A binder for this site on a response regulator receiver protein from Anaerolinea faces a mixed chemical problem. It must cover a nonpolar helix face and a neighboring proline-containing loop while accommodating exposed backbone groups and charged side chains.

Target sequence: MMKIMLVDDDRTMQAILKTLLEMDKHQVVLWDGTSESDIFAQIVQEMPDLILLDYYLRDRNGIEIVKQLRQEPQTSHIRVIMTSGQYLRDECLEAGADAFLLKPYMPDELLRLLHQVQQNG

Starting design, a 72-residue minibinder: SKEGKQRLRDFLFLYWPAYMKQARKDIKRAEEEVEAAGGKDPELLENLKQMKERAAAQDKRFNAAMDEFDKA

Backbone model:
């Protein structure tokens, strides 16, 4: 069981992913859809074990968030899986993400990746 | 359990159409990016092609997986 924060601006996908992760016995916290500075503040407030982070967040990309998490001692340990519909694996891993998941993905792909990331911690 | 299997199956039939709808929106966004760049950027065109091929391949994989799920 992990505390997982979903950072995705698609409310339908957030609801679907929350259901999937709760079926797999995880605690889920949703990002409330505000600015990048509010994301970091919410991460510090929640201190999740893992963040499932969409690359496209309205008018910015999630790489900046990963870089900020890695630079701050308080959050540098938090596991990050980045997701995108574009082939951005190398860019995301170089920024500090623990894994990359290309959309659209099968539900079992996400669940297995979560297990792998948890074991490597 | 059979009850747990049925709940998972029902969820997957909600999950996959919604996810395919998001994939089509992402493809439309990529199409708009191609048009905004003049319609001929080879990297954007290749990315768009790969996105479309990925979506089709994963839809086929999901349907095959659901066929196997129903047989078990």
């Amino acid at each position: 069981m992990m505390k997982i924060m979903l950072v995705d601006d698609d409310r339908t996908m957030q609801a679907i992913l929350k259901t999937l992760l709760e079926m797999d016995k995880h605690q889920v916290v949703l990002w409330d859809g505000t600015s990048e500075s509010d994301i970091f503040a919410q991460i510090v407030q929640e201190m999740p074990d893992l963040i499932l982070l969409d690359y496209y967040l309205r008018d910015r990309n999630g790489i900046e968030i990963v870089k900020q998490l890695r630079q701050e001692p308080q959050t540098s340990h938090i596991r990050v899986i980045m997701t995108s519909g574009q082939y951005l694996r190398d860019e995301c891993l170089e920024a500090g993400a623990d894994a990359f998941l290309l959309k659209p993905y099968m539900p079992d792909e996400l669940l297995r990746l979560l297990h792998q990331v948890q074991q490597n911690g | 359990s059979k009850e747990g299997k049925q709940r998972l199956r029902d969820f997957l039939f909600l999950y996959w159409p919604a996810y395919m709808k998001q994939a089509r929106k992402d493809i439309k966004r990529a199409e708009e990016e191609v048009e905004a760049a003049g319609g001929k950027d080879p990297e954007l065109l290749e990315n768009l092609k790969q996105m479309k091929e990925r979506a089709a391949a994963q839809d086929k994989r999901f349907n095959a997986a659901m066929d196997e799920f129903d047989k078990a």

All structures and outcomes here are computed from models of the complex, not measured. Each trial makes substitutions in the reference, the best binder so far.

Problem: What happens with Glu33Asn in the binder's first helix and Arg54His in its second?

Solution: Predicted binding is improved, and both substitutions enter the reference. Glu33 only grazes target Tyr56 and Gln86, and Asn33 has no lasting contact. His54 keeps arginine's hydrogen bonds to the backbone of target Leu102 and Pro104, and packs against both residues instead of Leu102 alone. The compact ring may suit this loop, but neither substitution can be credited separately.

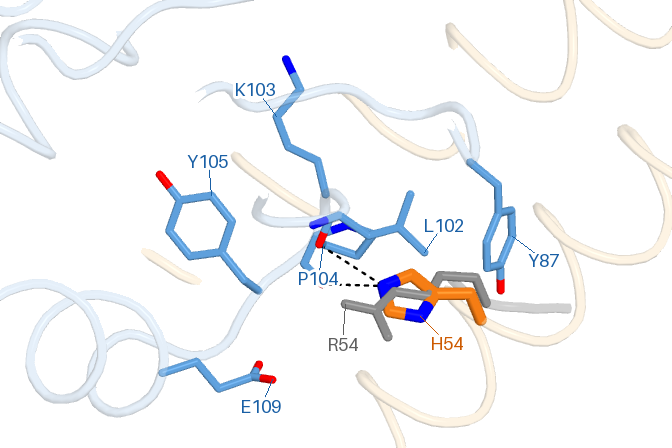
Arg54His near target Leu102 and Pro104, with the old side chain gray, the new one orange and target residues blue. Here and below, any dashes link polar atoms that lie close in one sampled model; a bond that most other predictions lack is treated as absent in the text.

Problem: How does a larger ring fare, with His54Trp?

Solution: The predicted effect is strongly negative. No reliable bound arrangement emerges, so the new contacts are unknown. Tryptophan may be too bulky to reach the target's Leu102 and Pro104 backbone as histidine and arginine do.

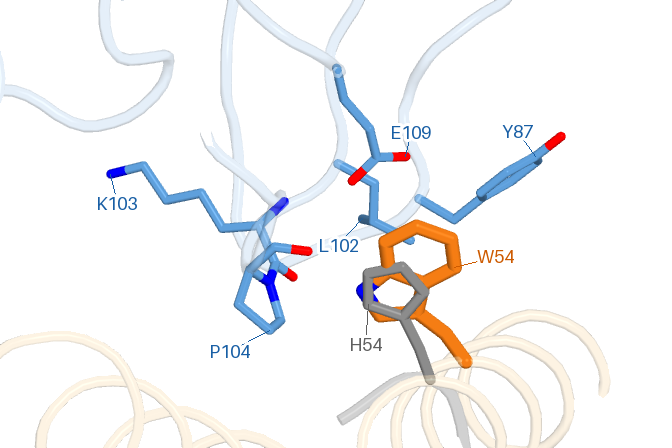
His54Trp with target Tyr87, Leu102 and Pro104.

Problem: What does reversing a second-helix charge with Arg61Glu do?

Solution: It underperforms in silico. Arg61 rests on target Met106 and forms salt bridges with Asp108 and Glu109, though it also lies near the target's positive Arg112. Glu61 merely brushes Met106, and the two acidic neighbors probably repel it.

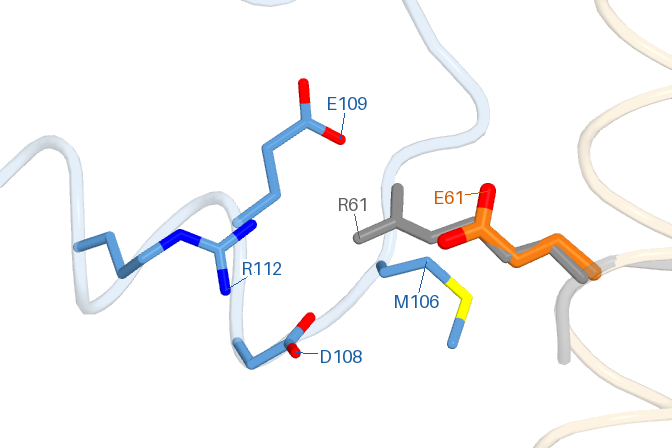
Arg61Glu with target Met106, Asp108, Glu109 and Arg112.

Problem: What follows from adding a charge to the second helix with Gln58Arg?

Solution: Predicted binding is essentially unchanged, and the reference stays. Gln58 hydrogen-bonds to the target's Pro104 backbone and Glu109, whereas arginine packs against Pro104 and forms a salt bridge with Glu109. The binder shifts, gaining contacts with target Thr12, Gly85 and Gln86 but losing those from its Phe11 to Thr19 and Leu20, along with Tyr15's hydrogen bond. Gains and losses appear to cancel.

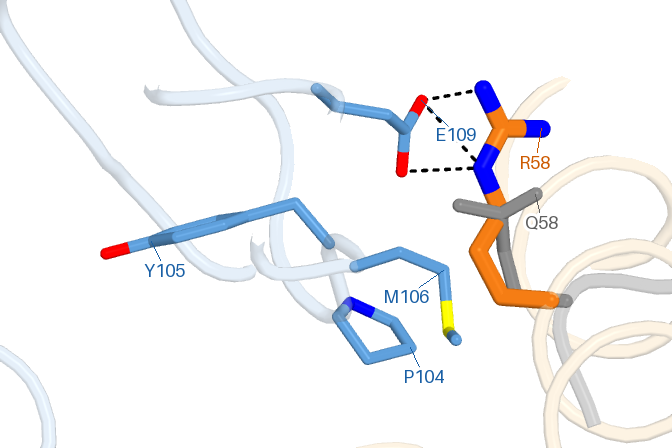
Gln58Arg with target Pro104 and Glu109.

Problem: What about an aromatic side chain there, Gln58Tyr?

Solution: This is computed to be unfavorable. Tyrosine lies across target Pro104, Tyr105 and Met106 and bonds to the Tyr105 backbone, giving up glutamine's hydrogen bonds. Binder Trp16 loses contact with Pro104, and His54 loses its bond to target Leu102, suggesting that the ring disturbs its neighbors.

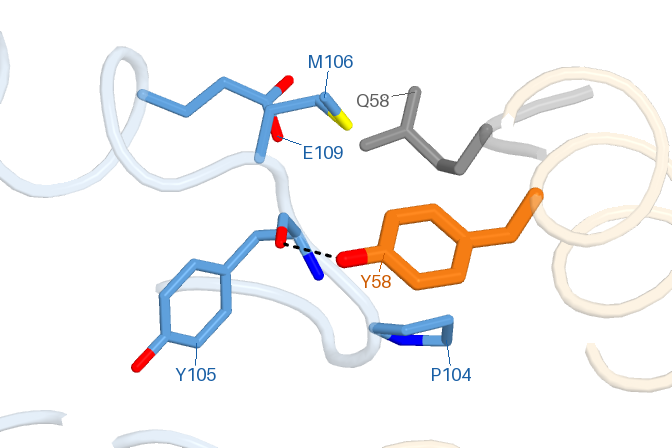
Gln58Tyr with target Pro104, Tyr105 and Met106.

Problem: Does shortening the amide with Gln58Asn matter?

Solution: Predicted binding is reduced. Asparagine retains the hydrogen bonds to the target's Pro104 backbone and Glu109, and binder Trp16 gains contact with target Tyr105. These contacts do not explain the decline.

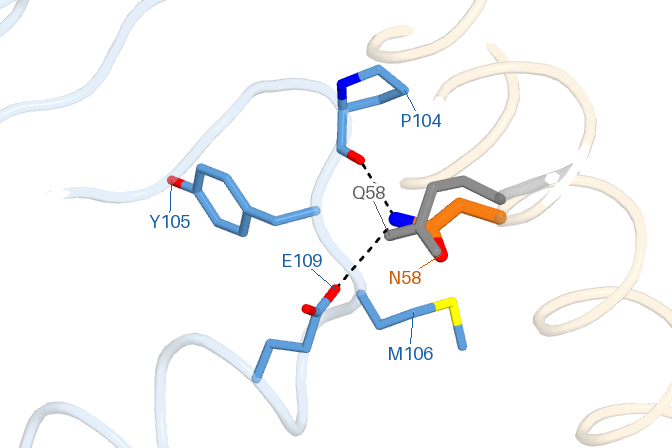
Gln58Asn with target Pro104 and Glu109.

Problem: How do Leu8Phe in the first helix and Phe62Leu in the second perform together?

Solution: The pair underperforms in silico. Leu8 skims target Met23, whereas Phe8 reaches Pro107, and position 62 stays against target Met106. Binder Asp26 even gains a salt bridge with target Lys103. The cause is unclear, and added contacts evidently need not improve a prediction.

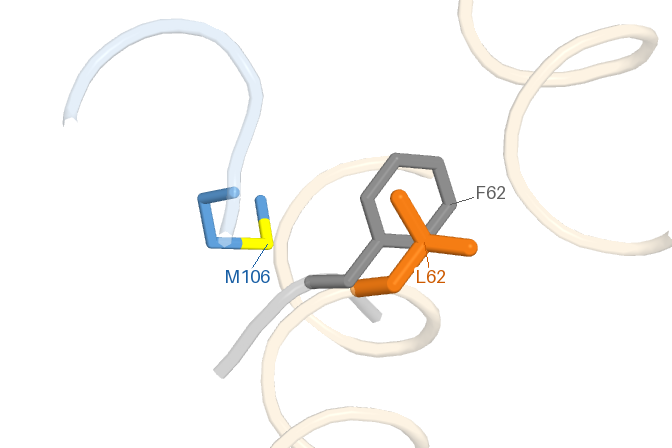
Phe62Leu beside target Met106.

Problem: What results from combining His54Tyr with Gln58Asn?

Solution: The combination is predicted to be severely damaging. Both original residues bond to the target's Pro104 backbone, while the variant cannot be placed with confidence. Gln58Asn alone costs less, which suggests that tyrosine, like tryptophan, fits poorly at position 54.

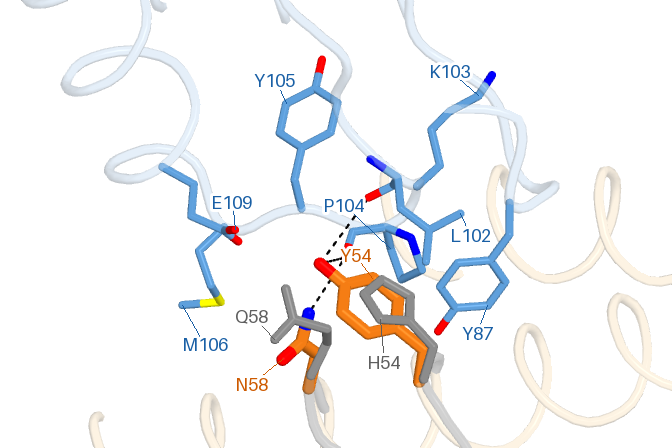
His54Tyr and Gln58Asn with target Leu102, Pro104 and Glu109.

Problem: What does extra nonpolar bulk in the second helix, Ala55Leu, bring?

Solution: The predicted effect is negative. Both side chains touch target Pro104, but with leucine, binder Tyr19 loses its hydrogen bond to target Tyr105 and binder Phe62 leaves Met106. Alanine may let the helices sit closer around the loop.

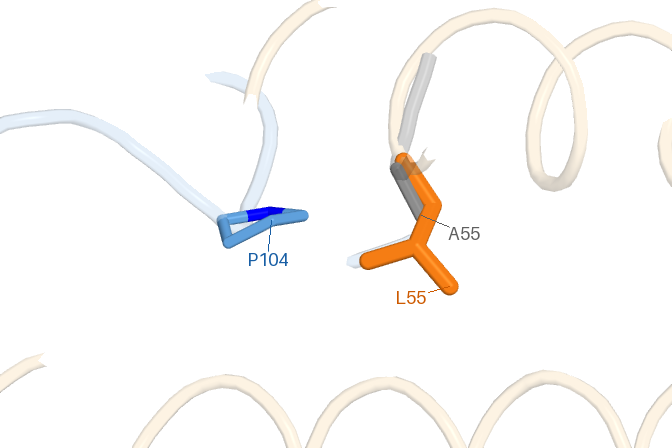
Ala55Leu beside target Pro104.

Problem: How does the first helix respond to Leu14Ser with Tyr15Phe?

Solution: Predicted binding is reduced. Serine loses leucine's marginal contact with target Ile16. Phe15 still meets Ile16 but no longer touches target Pro107, and without a hydroxyl it cannot bond to the Tyr105 backbone. That loss is a plausible cause, although the trial does not isolate it.

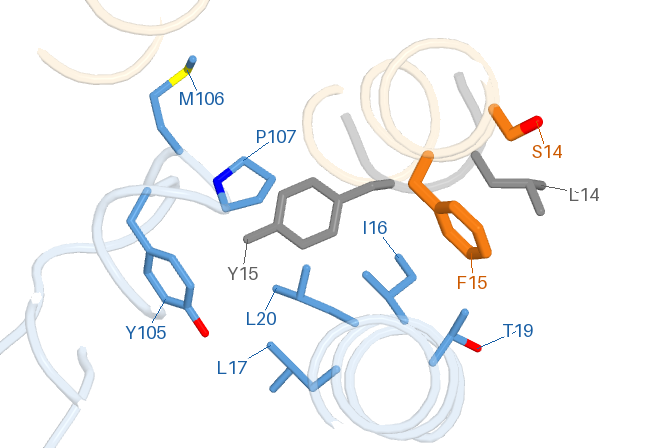
Leu14Ser and Tyr15Phe with target Ile16, Tyr105 and Pro107.

Problem: What happens when Arg61Ala trims a charged side chain to a methyl group?

Solution: The variant outperforms in silico and becomes the reference. Alanine gives up the salt bridges to target Asp108 and Glu109 and hardly reaches Met106. The binder shifts: its Tyr15 trades the target's Tyr105 backbone for Asp10 and Thr12, and its Phe11 leaves Thr19 and Leu20. A neutral residue may avoid both arginine's repulsion from target Arg112 and glutamate's from the acidic pair.

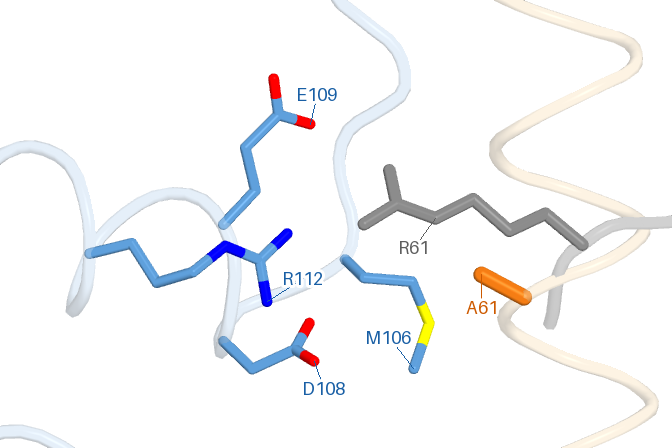
Arg61Ala with target Asp108, Glu109 and Arg112.

Problem: What is the effect of Leu12Met plus Tyr15Leu in the first helix?

Solution: It is computed to be highly unfavorable. In the reference, Leu12 covers target Met106 and Pro107, while Tyr15 bonds to target Asp10 and packs against Thr12, Met13 and Ile16. The variant yields no trustworthy complex. Losing tyrosine's ring and hydroxyl may be responsible, but the new methionine could contribute.

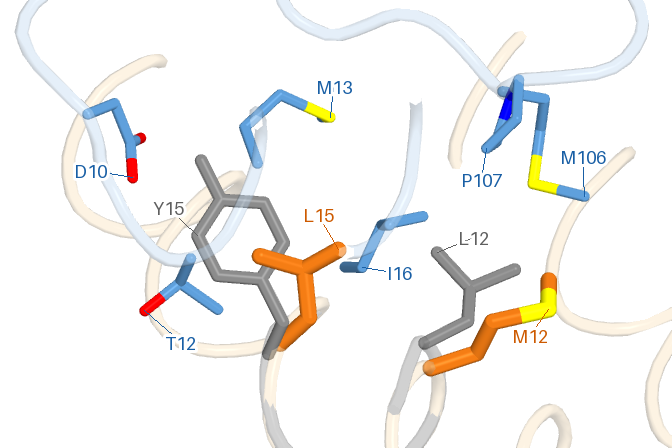
Leu12Met and Tyr15Leu laid onto the earlier design's pose, with target Asp10, Ile16 and Met106.

Problem: How does Lys5Phe, near the binder's amino terminus, fare?

Solution: Predicted binding is sharply reduced. Lysine only brushes target Met23, and phenylalanine finds no stable partner. The binder moves, returning its Phe11 to target Thr19 and Leu20 and its Tyr15 from Asp10 to the Tyr105 backbone. The contacts leave so large a penalty unexplained.

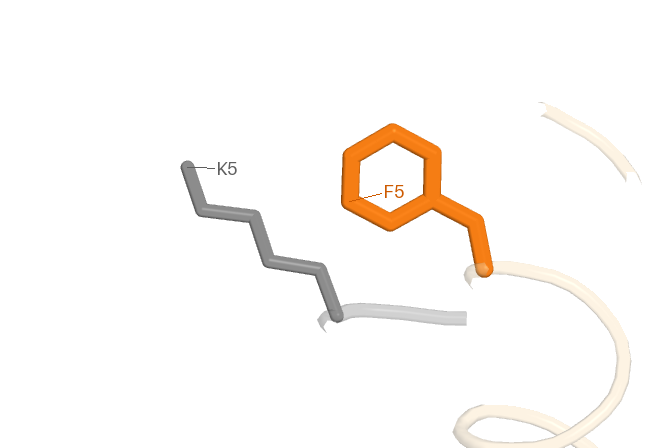
Lys5Phe with the old binder laid onto the new pose and no target residue near enough to draw.

Problem: What comes of exchanging a first-helix ring for a flexible chain with Tyr19Met?

Solution: This is predicted to be advantageous, and Met19 joins the reference. Methionine keeps tyrosine's packing against target Met13, Lys103, Pro104 and Tyr105 but drops its bond to the Tyr105 backbone. As the binder shifts, its Tyr15 leaves Asp10 and Thr12 to bond with that backbone, and its Phe11 regains target Thr19 and Leu20. A pliable nonpolar chain may fit better between the target's helix and loop.

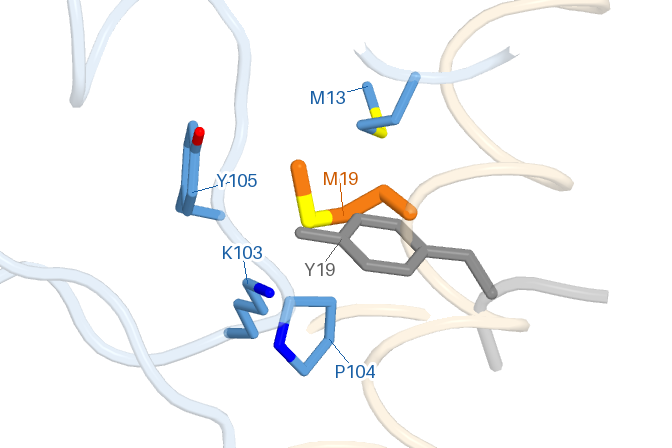
Tyr19Met with target Met13, Lys103, Pro104 and Tyr105.

Problem: What does removing the first helix's indole ring with Trp16Ala do?

Solution: The predicted effect is negative. Tryptophan spans target Pro104, Tyr105 and Met106, whereas alanine holds no steady contact. The broad ring probably supplies useful cover for this loop.

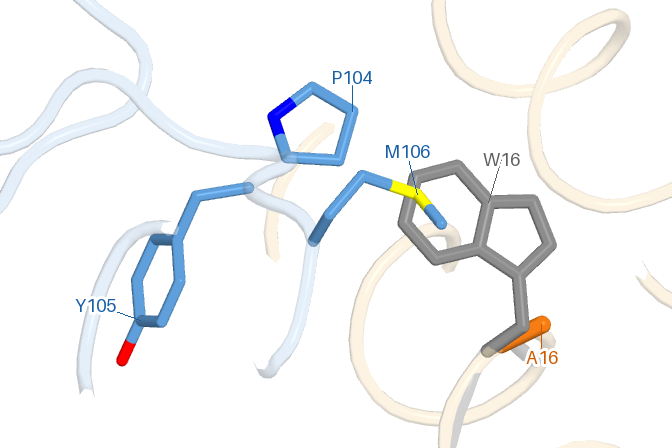
Trp16Ala with target Pro104, Tyr105 and Met106.

Problem: And removing an amide from that helix with Gln22Ala?

Solution: This is predicted to be tolerated, with no clear gain, so Gln22 stays. Alanine keeps contact with target Met13 but loses the packing on Lys103 and the hydrogen bonds to Asp8 and Lys103. Those bonds may only just repay the cost of taking polar groups out of water.

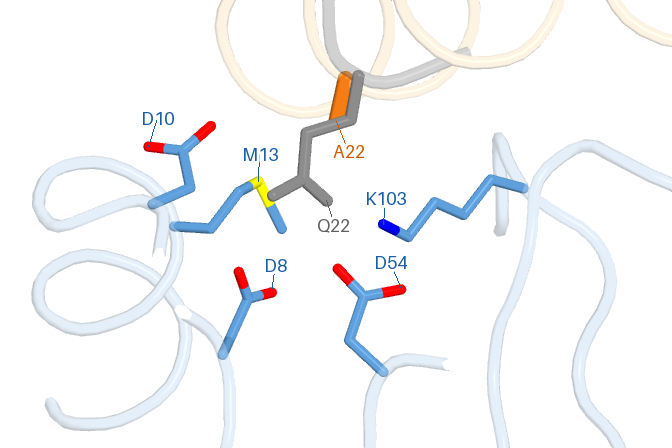
Gln22Ala with target Asp8, Met13 and Lys103.

Problem: How do Phe11Trp and Gln58Val, one on each helix, perform?

Solution: Predicted binding is about the same, and neither is kept. Trp11 retains phenylalanine's contacts with target Ile16, Thr19 and Leu20, adding Pro107 and a bond to the Ile16 backbone. Val58 loses glutamine's hydrogen bonds but packs against target Pro104 and Met106. Each could be neutral, or their effects could offset.

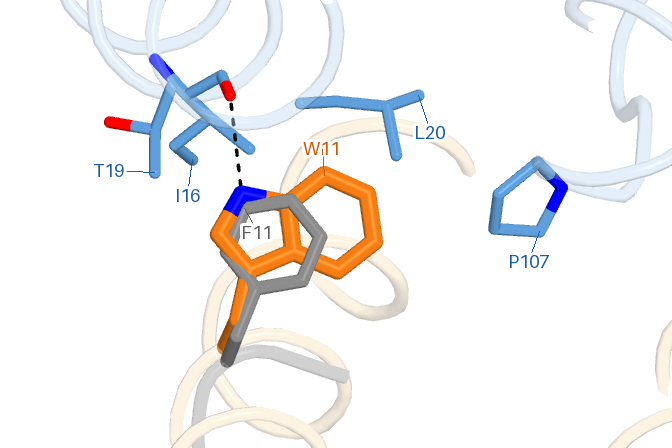
Phe11Trp with target Ile16, Thr19, Leu20 and Pro107.

Problem: What if Phe11Trp is paired with Trp16Ile?

Solution: This pairing underperforms in silico. Trp11 makes the same added contacts, but the new isoleucine loses tryptophan's hold on target Pro104, Tyr105 and Met106, and binder Gln58 no longer bonds to Glu109. Read alongside Trp16Ala, this points to position 16 as the likely cause.

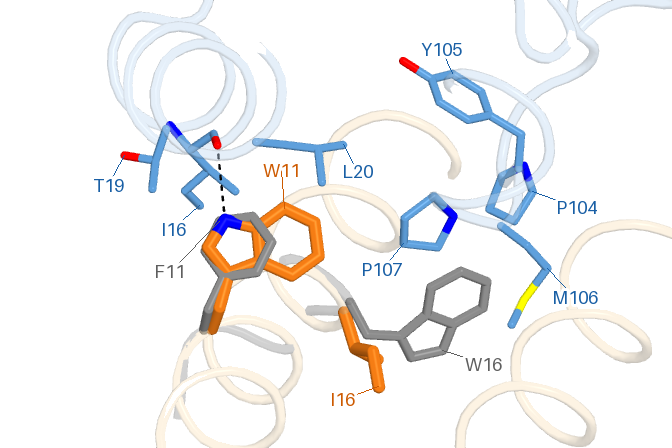
Phe11Trp and Trp16Ile with target Ile16, Leu20, Pro104 and Met106.

Problem: What do Trp16Leu and Gln58Arg do together?

Solution: They are computed to be strongly unfavorable. Leu16 scarcely reaches target Met106 on the loop that tryptophan covers. Arg58 keeps the bond to the target's Pro104 backbone and forms a salt bridge with Glu109, while binder Gln50 loses its backbone bond to target Tyr87. The missing indole is the likelier culprit, although Gln58Arg is tolerated alone only in a test on an earlier reference.

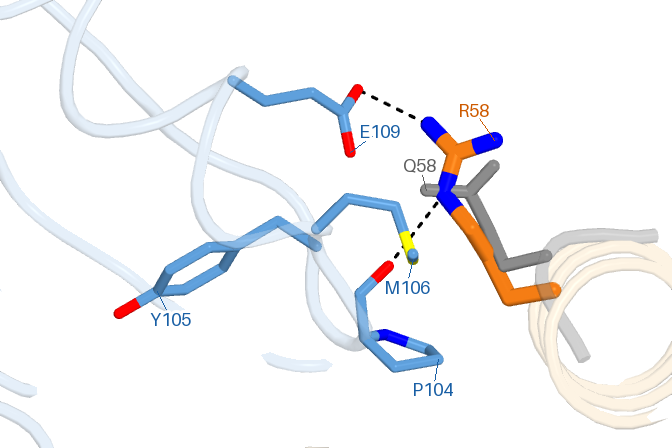
Gln58Arg with target Pro104, Met106 and Glu109.

The best design overall carries Tyr19Met, Glu33Asn, Arg54His and Arg61Ala. Its predicted binding is greatly improved over the start, and its interface is modeled with confidence.

Final sequence: SKEGKQRLRDFLFLYWPAMMKQARKDIKRAEENVEAAGGKDPELLENLKQMKEHAAAQDKAFNAAMDEFDKA

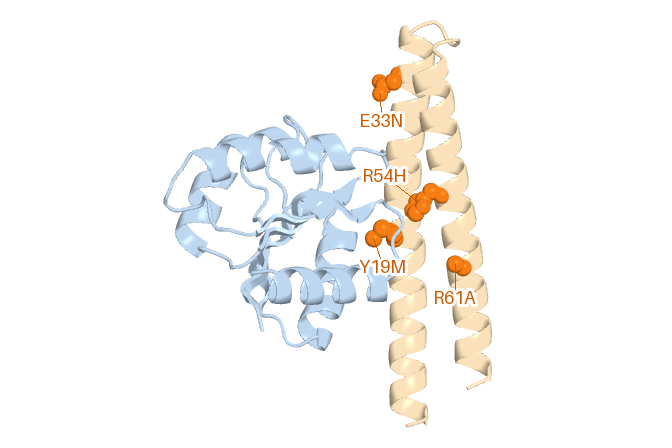
The final complex, with the target pale blue, the binder pale orange and side chains that differ from the start as orange spheres.

The predictions favor a binder whose first helix lays large side chains across the target's helix and loop. Position 11 suits an aromatic ring against target Ile16, Thr19 and Leu20, and position 15 a tyrosine that can bond to the Tyr105 backbone. Binder Trp16 covers target Pro104 through Met106, and a flexible Met19 fits between target Met13 and that loop. On the second helix, the favored arrangement has a compact histidine at 54 and glutamine at 58 bonding to the target's Pro104 backbone, with small alanines at 55 and 61. Position 58 allows some alternatives, and the hydrogen bonds of binder Gln22 appear dispensable.

The predictions disfavor large rings at 54, leucine at 55, tyrosine or asparagine at 58, negative charge at 61, smaller aliphatic residues at 16 and phenylalanine at 5. Overall, they seem to reward a close fit around the target's Pro104 loop more than additional salt bridges.